Designing a minibinder against a Chromatiaceae alpha/beta hydrolase

The surface that the starting binder covered took in a strand near the beginning of the target chain, the short helix after it and a longer helix toward the far end. The target was an alpha/beta hydrolase from Chromatiaceae, possibly one domain of it, and the binder had 84 residues. All structures and outcomes here were computer predictions, with nothing measured.

Target sequence: MRRVIYAGFSAGALAALVAARNDPHALGAVTLDLVDAEGIGEKAARDLDKPLIGLAGESTNCNANDNARAVFASTSWARVTRIAGAGHCDFEAPTDDLCELVCTDPDQAGAERTAELRKFILSQTLEAIDALITGSANGGDSLTVPVSG

Starting binder: MVVAELSARKARALLRERLDVLENSPRERVRARSRALLRKYGFRPRPVAPEDIASLPPEDHGDDDTVVRFVGTTPKNAGGSLFQ

Here is the predicted structure of the unmutated complex.
């Protein structure tokens, strides 16, 4: 029987969380700068019985001032890594022009630093996926970091 | 809506490629971290001398019965990075 991991960015991360909660074949979800809407993510997280691994950027209006914090706090299944210095569009790599126009400071750090940050986010995403594949994220603290840290 | 999908086997291969990049870093601390991560995730270190292969644990390649589904507005080329 096929098993599935749901992943997504921003509003897609919310859809991935809901899909993971609802799909009995899901091993869990990986969310990239999750944005909640109308309490949907909080409700899905409260009902969750499988791992949720989040990568979160700095609080801005584009991630609804990190409203995902309440989602991750709604369940003991959640593990969150805050990526210092990450903007919303760094989780959509490569990002489209619309995201960059709306969510990226035009005076952002140099291109080399931005490229390294985005490579790091990709690596963390792959590590999160692997943790779900291998089952090392099940209810444990192996990937837990302070939400603020 | 599912915008991209990849197998667990492919996902593990992509992780290995990222760890190989770290192994090629000019900084020994980064290379050492890469080797530690390879061990953590069940990958064989590279390069492996032929005479040493028998002493290594079996490499975990993942399977084709587990998939990763990207939903919604995934990054435009996340599939490119994860599927190329």
């Amino acid at each position: 029987m096929r098993r599935v991991i749901y992943a997504g960015f921003s509003a897609g991360a919310l859809a991935a969380l809901v899909a993971a909660r609802n799909d009995p074949h899901a091993l869990g979800a990986v969310t990239l700068d999750l944005v909640d809407a109308e309490g949907i993510g909080e409700k899905a997280a409260r009902d969750l019985d499988k791992p949720l691994i989040g990568l979160a950027g700095e609080s801005t209006n584009c991630n609804a001032n990190d409203n995902a914090r309440a989602v991750f706090a709604s369940t003991s299944w959640a593990r969150v890594t805050r990526i210092a210095g990450a903007g919303h569009c760094d989780f959509e790599a490569p990002t489209d022009d619309l995201c960059e126009l709306v969510c990226t400071d035009p005076d952002q750090a140099g291109a080399e630093r931005t490229a390294e940050l985005r490579k790091f986010i990709l690596s963390q995403t792959l590590e999160a996926i692997d943790a779900l594949i291998t089952g090392s994220a099940n209810g444990g603290d192996s990937l837990t970091v302070p939400v603020s840290g | 809506m599912v915008v991209a999908e990849l197998s667990a086997r492919k996902a593990r291969a992509l992780l290995r490629e990222r760890l190989d990049v770290l192994e090629n870093s000019p900084r020994e601390r980064v290379r050492a971290r890469s080797r530690a991560l390879l061990r953590k995730y069940g990958f064989r270190p590279r390069p492996v001398a032929p005479e040493d292969i028998a002493s290594l644990p079996p490499e975990d390649h993942g399977d084709d019965d587990t998939v990763v589904r990207f939903v919604g507005t995934t990054p435009k080329n996340a599939g490119g990075s994860l599927f190329q």

At the outset, the binder's third strand paired with the target's backbone at Arg3, Ile5 and Ala7, while its first helix lay against the target's Leu126 and Asp130. Throughout, the substituted residues belong to the binder, and the partners they touch belong to the target.

1. We begin with valine in place of Leu14 and serine in place of Asn77. Leu14, in the first helix, had rested on the target's Leu126, and Asn77, in a loop, had grazed Ala93 and Pro94. Owing to these substitutions, the predicted complex weakened relative to the start. No reliable pose emerged. Valine is shorter than leucine and less suited to a helix, which may have mattered, though the serine could also have contributed.

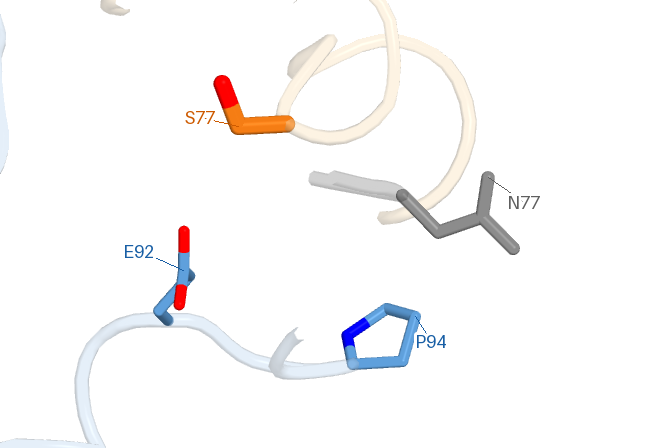
Serine in place of Asn77, overlaid near the target's Glu92 and Pro94, with the old side chain gray, the new one orange and target residues blue. The close-ups each come from a single predicted structure, whose polar contacts are dashed; only those that persist from model to model count as bonds in the text.

2. Next came leucine in place of His61 and glycine in place of Ser81, both in loops. His61 had made no lasting contact, and Ser81 had only brushed the target's Ala93 and Leu122. Carrying this pair, the binder was predicted to bind better than the starting design, and it became the best design so far. Neither new residue held on to the target, although the binder's Arg69 gained a hydrogen bond to Tyr6. The contacts left the cause unclear.

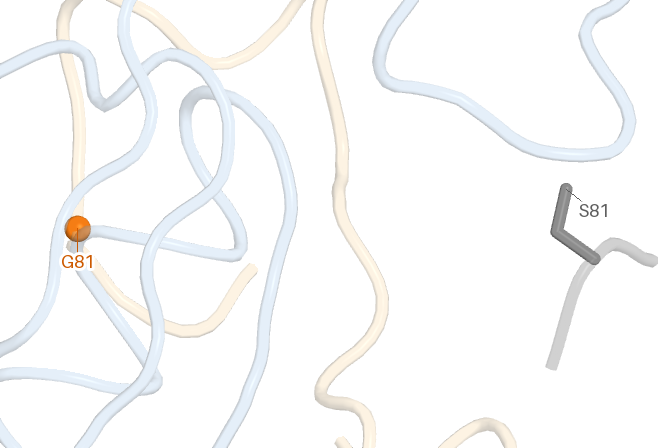
An overlay of glycine in place of Ser81, with no target residue near enough to draw.

3. This design had isoleucine in place of Tyr41 and alanine in place of Val67. Tyr41, in the second helix, had lain against the target's Asp130 and Ala131. Val67, in the third strand, had touched Arg2 and Val4 and formed backbone hydrogen bonds with Arg3 and Ile5. It seemed that the pair left predicted affinity far lower than in the best design so far. The binder had no dependable placement. Alanine favors strands less than valine and buries less surface, so the pairing may have loosened, but the aromatic ring was lost too.

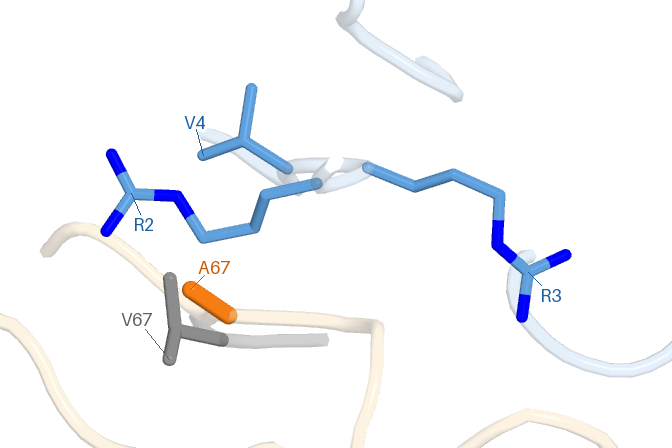
Alanine in place of Val67, beside the target's Arg2, Arg3 and Val4.

4. Then came methionine in place of Leu19, in the first helix, and aspartate in place of the loop residue Pro58. Neither original residue had touched the target consistently. Owing to these substitutions, the modelled complex strengthened greatly, and this became the best design so far. The binder took a different pose, with Met19 against the target's Lys119, Leu122 and Ser123, and Asp58 in a salt bridge with Arg2. A flexible nonpolar chain plausibly suited the helix face, and an acid the arginine, but their shares of the gain could not be separated.

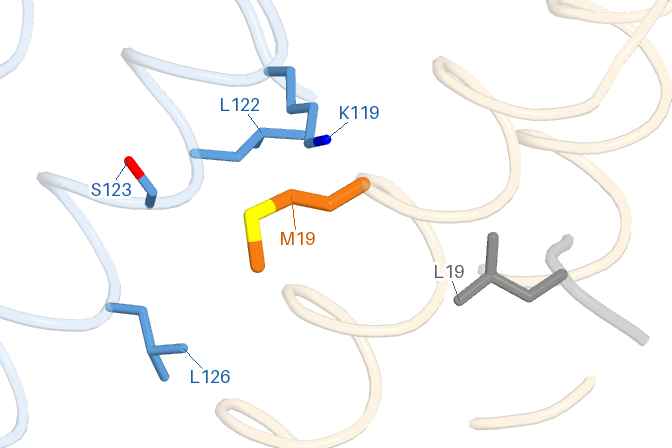
An overlay of methionine in place of Leu19, with the target's Lys119, Leu122, Ser123 and Leu126.

5. Building on that, the next design took alanine in place of Arg18 and histidine in place of Gly72. Arg18, in the first helix, had leaned on the target's Leu122, and Gly72, in the third strand, had skimmed Gly12. Carrying both, the binder was expected to bind far worse than the best design so far. Ala18 hardly reached Leu122, and His72 found no regular partner. The pose shifted, separating the binder's Arg31 from Asp97 and its Ala54 from Ala19. Lost packing from arginine's long stem, or crowding by histidine, might have been responsible.

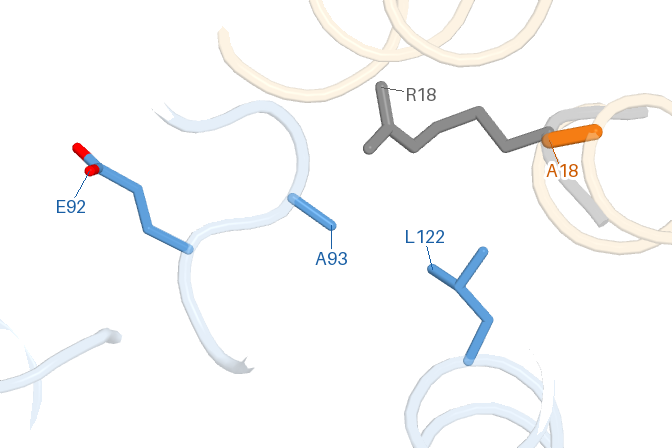
Alanine in place of Arg18, near the target's Glu92, Ala93 and Leu122.

6. Two loop positions changed next, with tyrosine in place of Ala54 and asparagine in place of Pro75. Ala54 had nestled against the target's Ala19, Asn22 and Asp23, whereas Pro75 had no steady partner. It appeared that the pair left computed affinity much lower. No trustworthy pose was found. A large ring may not have fitted where a methyl group had sat, and removing proline may have relaxed the other loop.

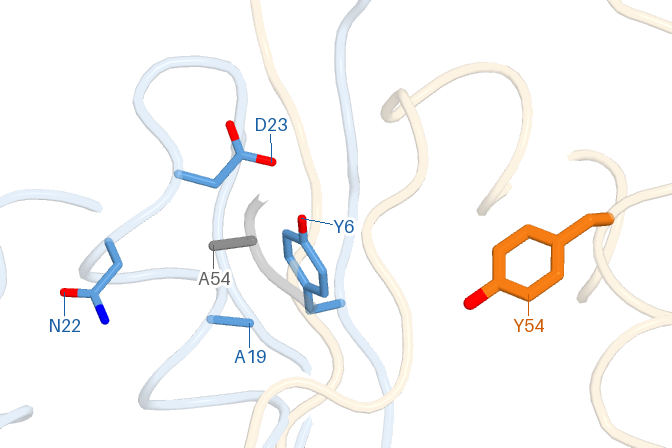
Tyrosine in place of Ala54, overlaid beside the target's Tyr6, Ala19, Asn22 and Asp23.

7. Here we had lysine in place of Asp60 and valine in place of Leu82, again in loops. The backbone of Asp60 had hydrogen-bonded to the target's Arg2, while Leu82 had no lasting contact in this pose. With these substitutions, the predicted complex weakened. Lys60 lost hold of the target, and Val82 just grazed Cys99. As the pose shifted, the binder's Leu15 gained Thr125, but its Ala54 left Asn22, and its Glu23 and Arg69 lost salt bridges to Lys119 and Asp23, respectively. Removing an acid near Arg2 may have unsettled the loop.

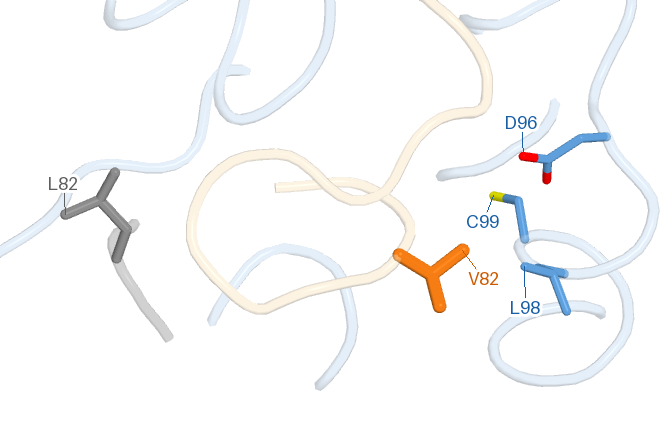
An overlay of valine in place of Leu82, with the target's Asp96, Leu98 and Cys99.

8. This design had phenylalanine in place of Met1 and glutamate in place of Asp65. Met1, in the first strand, had sat on the target's Ala15, and the loop residue Asp65 had lightly touched Arg2 and Arg3. Carrying them, the binder was predicted to bind worse than the best design so far. Phe1 reached Gly12 as well as Ala15, and Glu65 kept the same faint contacts, but the binder's Thr66 lost its hydrogen bond to Arg3. That loss may have outweighed the extra packing.

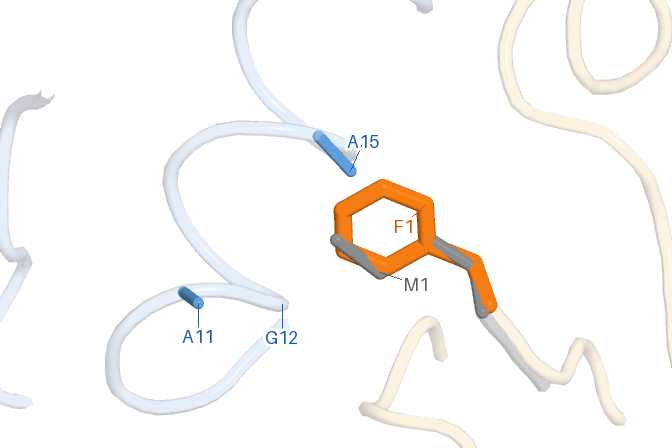
Phenylalanine in place of Met1, near the target's Ala11, Gly12 and Ala15.

9. Next were lysine in place of Arg27 and arginine in place of Phe83. Arg27, in the second helix, had rested on the target's Ala111, and the loop residue Phe83 had no regular partner. The pair seemed to leave predicted affinity far lower. Lys27 scarcely met Ala111, and Arg83 made no steady contact. In a shifted pose, the binder's Leu15 and Arg18 gained Thr125 and Ala93, respectively, while its Met1 left Ala15 and its Ile53 left Tyr6 and Ala19. Keeping the charge at position 27 was not enough, perhaps because arginine's shape mattered or because Phe83 had supported the fold.

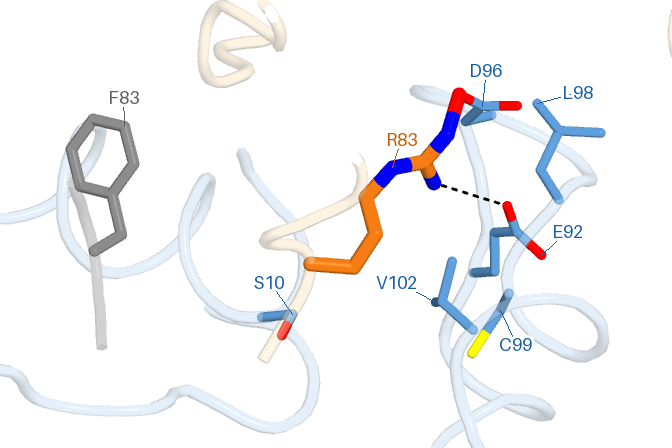
An overlay of arginine in place of Phe83, with target residues including Glu92, Asp96, Leu98 and Cys99.

10. Then came leucine in place of Ile53 and glutamine in place of Asp60. Ile53, in a loop, had packed against the target's Tyr6 and Ala19, and Asp60 had made its backbone bond to Arg2. Owing to these substitutions, the modelled complex weakened sharply. Its arrangement was uncertain. Leucine branches differently and may have fitted less snugly, while glutamine removed the negative charge, as lysine had.

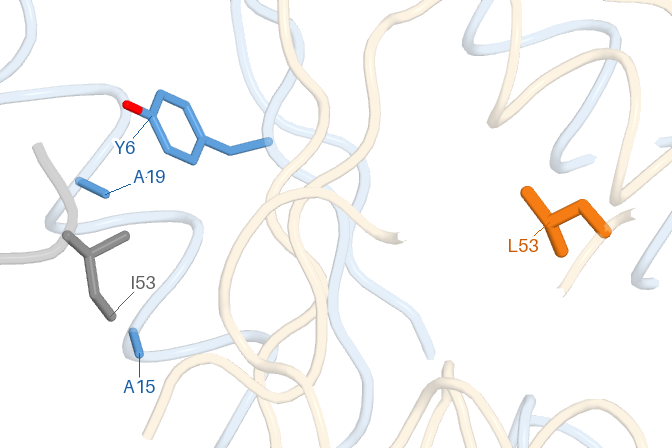
Leucine in place of Ile53, overlaid beside the target's Tyr6, Ala15 and Ala19.

11. This design had tyrosine in place of Arg27 and glycine in place of Phe70. Arg27 had touched the target's Ala111, and Phe70, in the third strand, had covered Ala7. Carrying the pair, the binder was expected to bind far worse than the best design so far. No convincing pose resulted. Glycine would have removed the ring's packing and made the strand floppier, and tyrosine may have been a poor stand-in for arginine.

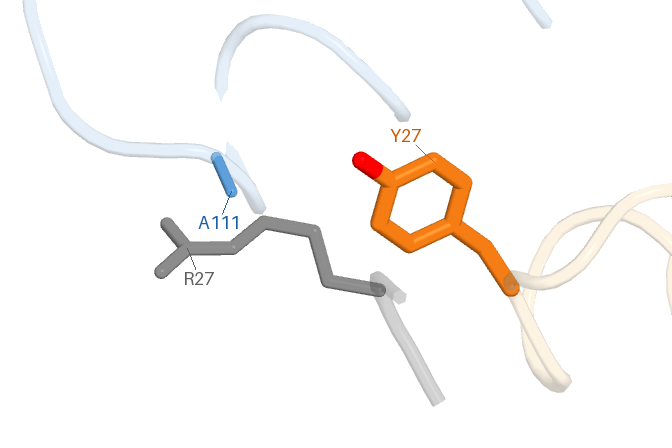
Tyrosine in place of Arg27, overlaid near the target's Ala111.

12. Two helical positions changed next, with asparagine in place of Arg12 and lysine in place of Arg31. Arg12 had lain on the target's Leu126 and formed a salt bridge with Asp130, and Arg31 had formed another with Asp97. It appeared that these substitutions left computed affinity much lower. The binder could not be placed with confidence. Short, neutral asparagine could not have made the first bridge, and lysine may have reproduced the second poorly.

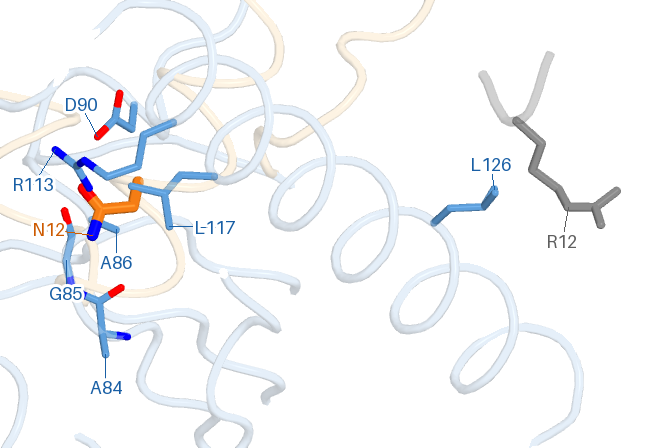
Asparagine in place of Arg12, overlaid among target residues including Asp90, Arg113, Leu117 and Leu126.

13. Here we had alanine in place of Pro50 and isoleucine in place of Thr66. Pro50, in a loop, had no lasting contact. Thr66, in the third strand, had touched the target's Arg3 and Ile5 and hydrogen-bonded to Arg3. With this pair, the predicted complex weakened. Ala50 found no partner, and Ile66 packed against Arg3, Leu27 and Ile133 without the hydrogen bond. The binder's Leu15 gained Thr125 and its Arg18 bonded to the backbone of Ala93, but its Met1 left Ala15 and its Ala54 left Asn22. As in design 8, the lost bond to Arg3 may have mattered.

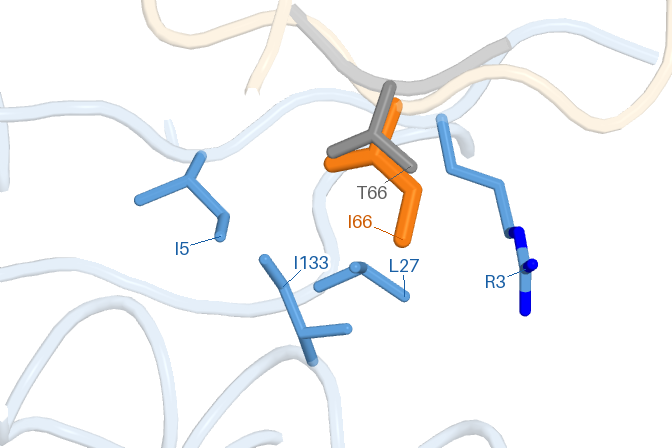
Isoleucine in place of Thr66, with the target's Arg3, Ile5, Leu27 and Ile133.

14. Next came valine in place of Arg31 and lysine in place of Val71. Arg31 had paired with the target's Asp97. Val71, in the third strand, had bonded backbone to backbone with Ala7 and tucked against Gly12, Ala15 and Ala16. Carrying both, the binder was predicted to bind far worse than the best design so far. No reliable pose emerged. Valine could not have kept the salt bridge, and lysine was probably too long for that small nonpolar patch.

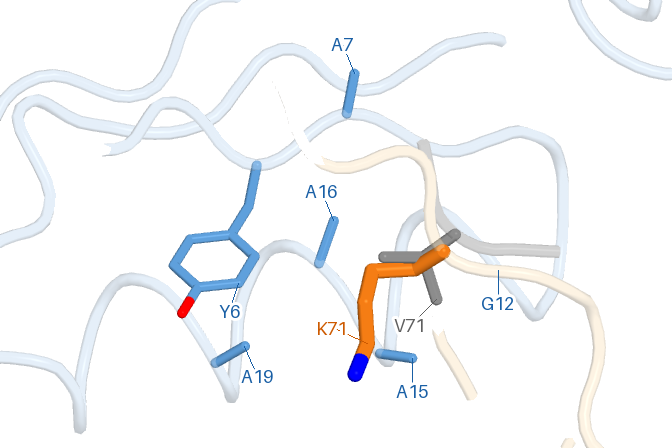
Lysine in place of Val71, with target residues including Ala7, Gly12, Ala15 and Ala16.

15. This design had arginine in place of Glu59 and leucine in place of Val71. Glu59, in a loop, had brushed the target's Arg2, and Val71 had sat against Gly12, Ala15 and Ala16. The pair seemed to leave modelled affinity far lower. The pose was again undetermined. Leucine, like lysine, may have been too large, while Arg59 may have been repelled by the target's Arg2.

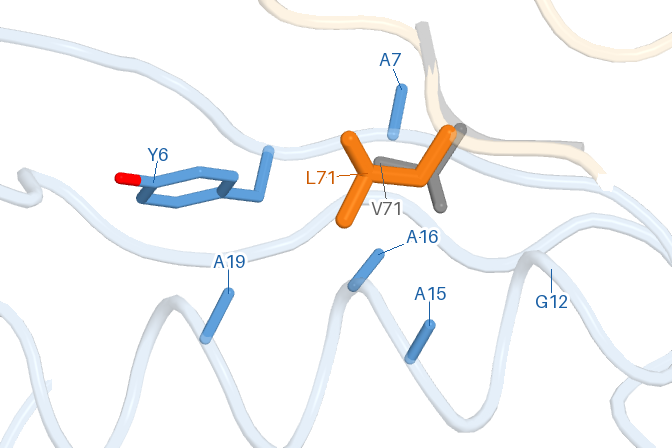
Leucine in place of Val71, with target residues including Ala7, Gly12, Ala15 and Ala16.

16. Then came lysine in place of Glu23 and valine in place of Asp60. Glu23, in the first helix, had formed a salt bridge with the target's Lys119, and the backbone of Asp60 had bonded to Arg2. Owing to these substitutions, the predicted complex weakened greatly. There was no dependable pose. Both removed an acid near a positive target residue, and Lys23 probably turned attraction into repulsion.

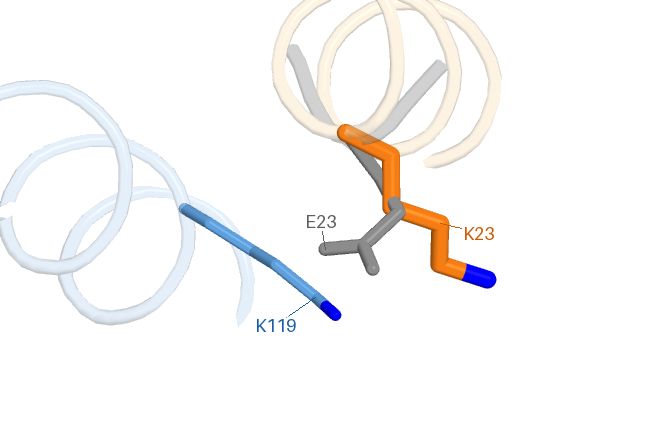
Lysine in place of Glu23, near the target's Lys119.

The best overall was design 4, which carried Met19, Asp58, Leu61 and Gly81. It was predicted to bind far better than the start, with a confidently modelled interface.

Final binder: MVVAELSARKARALLRERMDVLENSPRERVRARSRALLRKYGFRPRPVAPEDIASLPDEDLGDDDTVVRFVGTTPKNAGGGLFQ

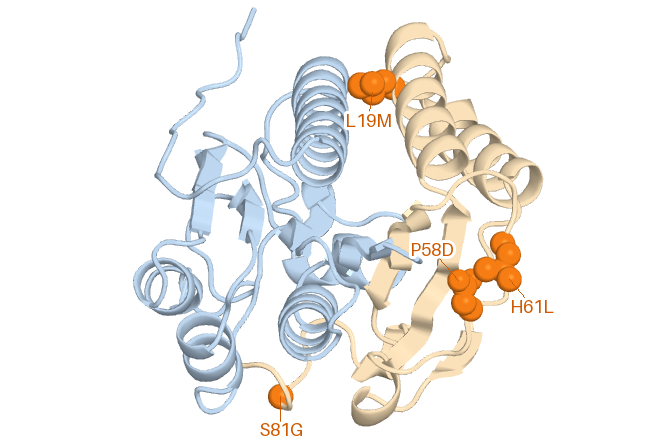
The whole final complex, with the target pale blue, the binder pale orange and side chains that differ from the start as orange spheres.

So what did this target want? Because substitutions came in pairs, the lesson at any one position remained an inference. The predictions favored a binder strand paired with the target's Arg3, Ile5 and Ala7, carrying a hydrogen-bonding Thr66, a branched Val67, an aromatic Phe70 and a compact Val71. Nearby, they favored the binder's Ile53 and small Ala54 against the target's Ala19.

Along the target's long helix, they favored long side chains able to pack, namely the binder's Arg18 and Met19 on Leu122 and its Arg27 on Ala111. They also favored complementary charges, with the binder's Arg12 facing Asp130, its Arg31 facing Asp97, its Glu23 facing Lys119, and its acidic loop from Asp58 to Asp60 near Arg2.

The predictions argued against enlarging binder positions 54 and 71, stripping side chains from the pairing strand, trading the bond to the target's Arg3 for extra packing, and removing or reversing those charges. Even conservative substitutions, such as lysine for arginine or leucine for isoleucine, appeared only in designs predicted to bind less well.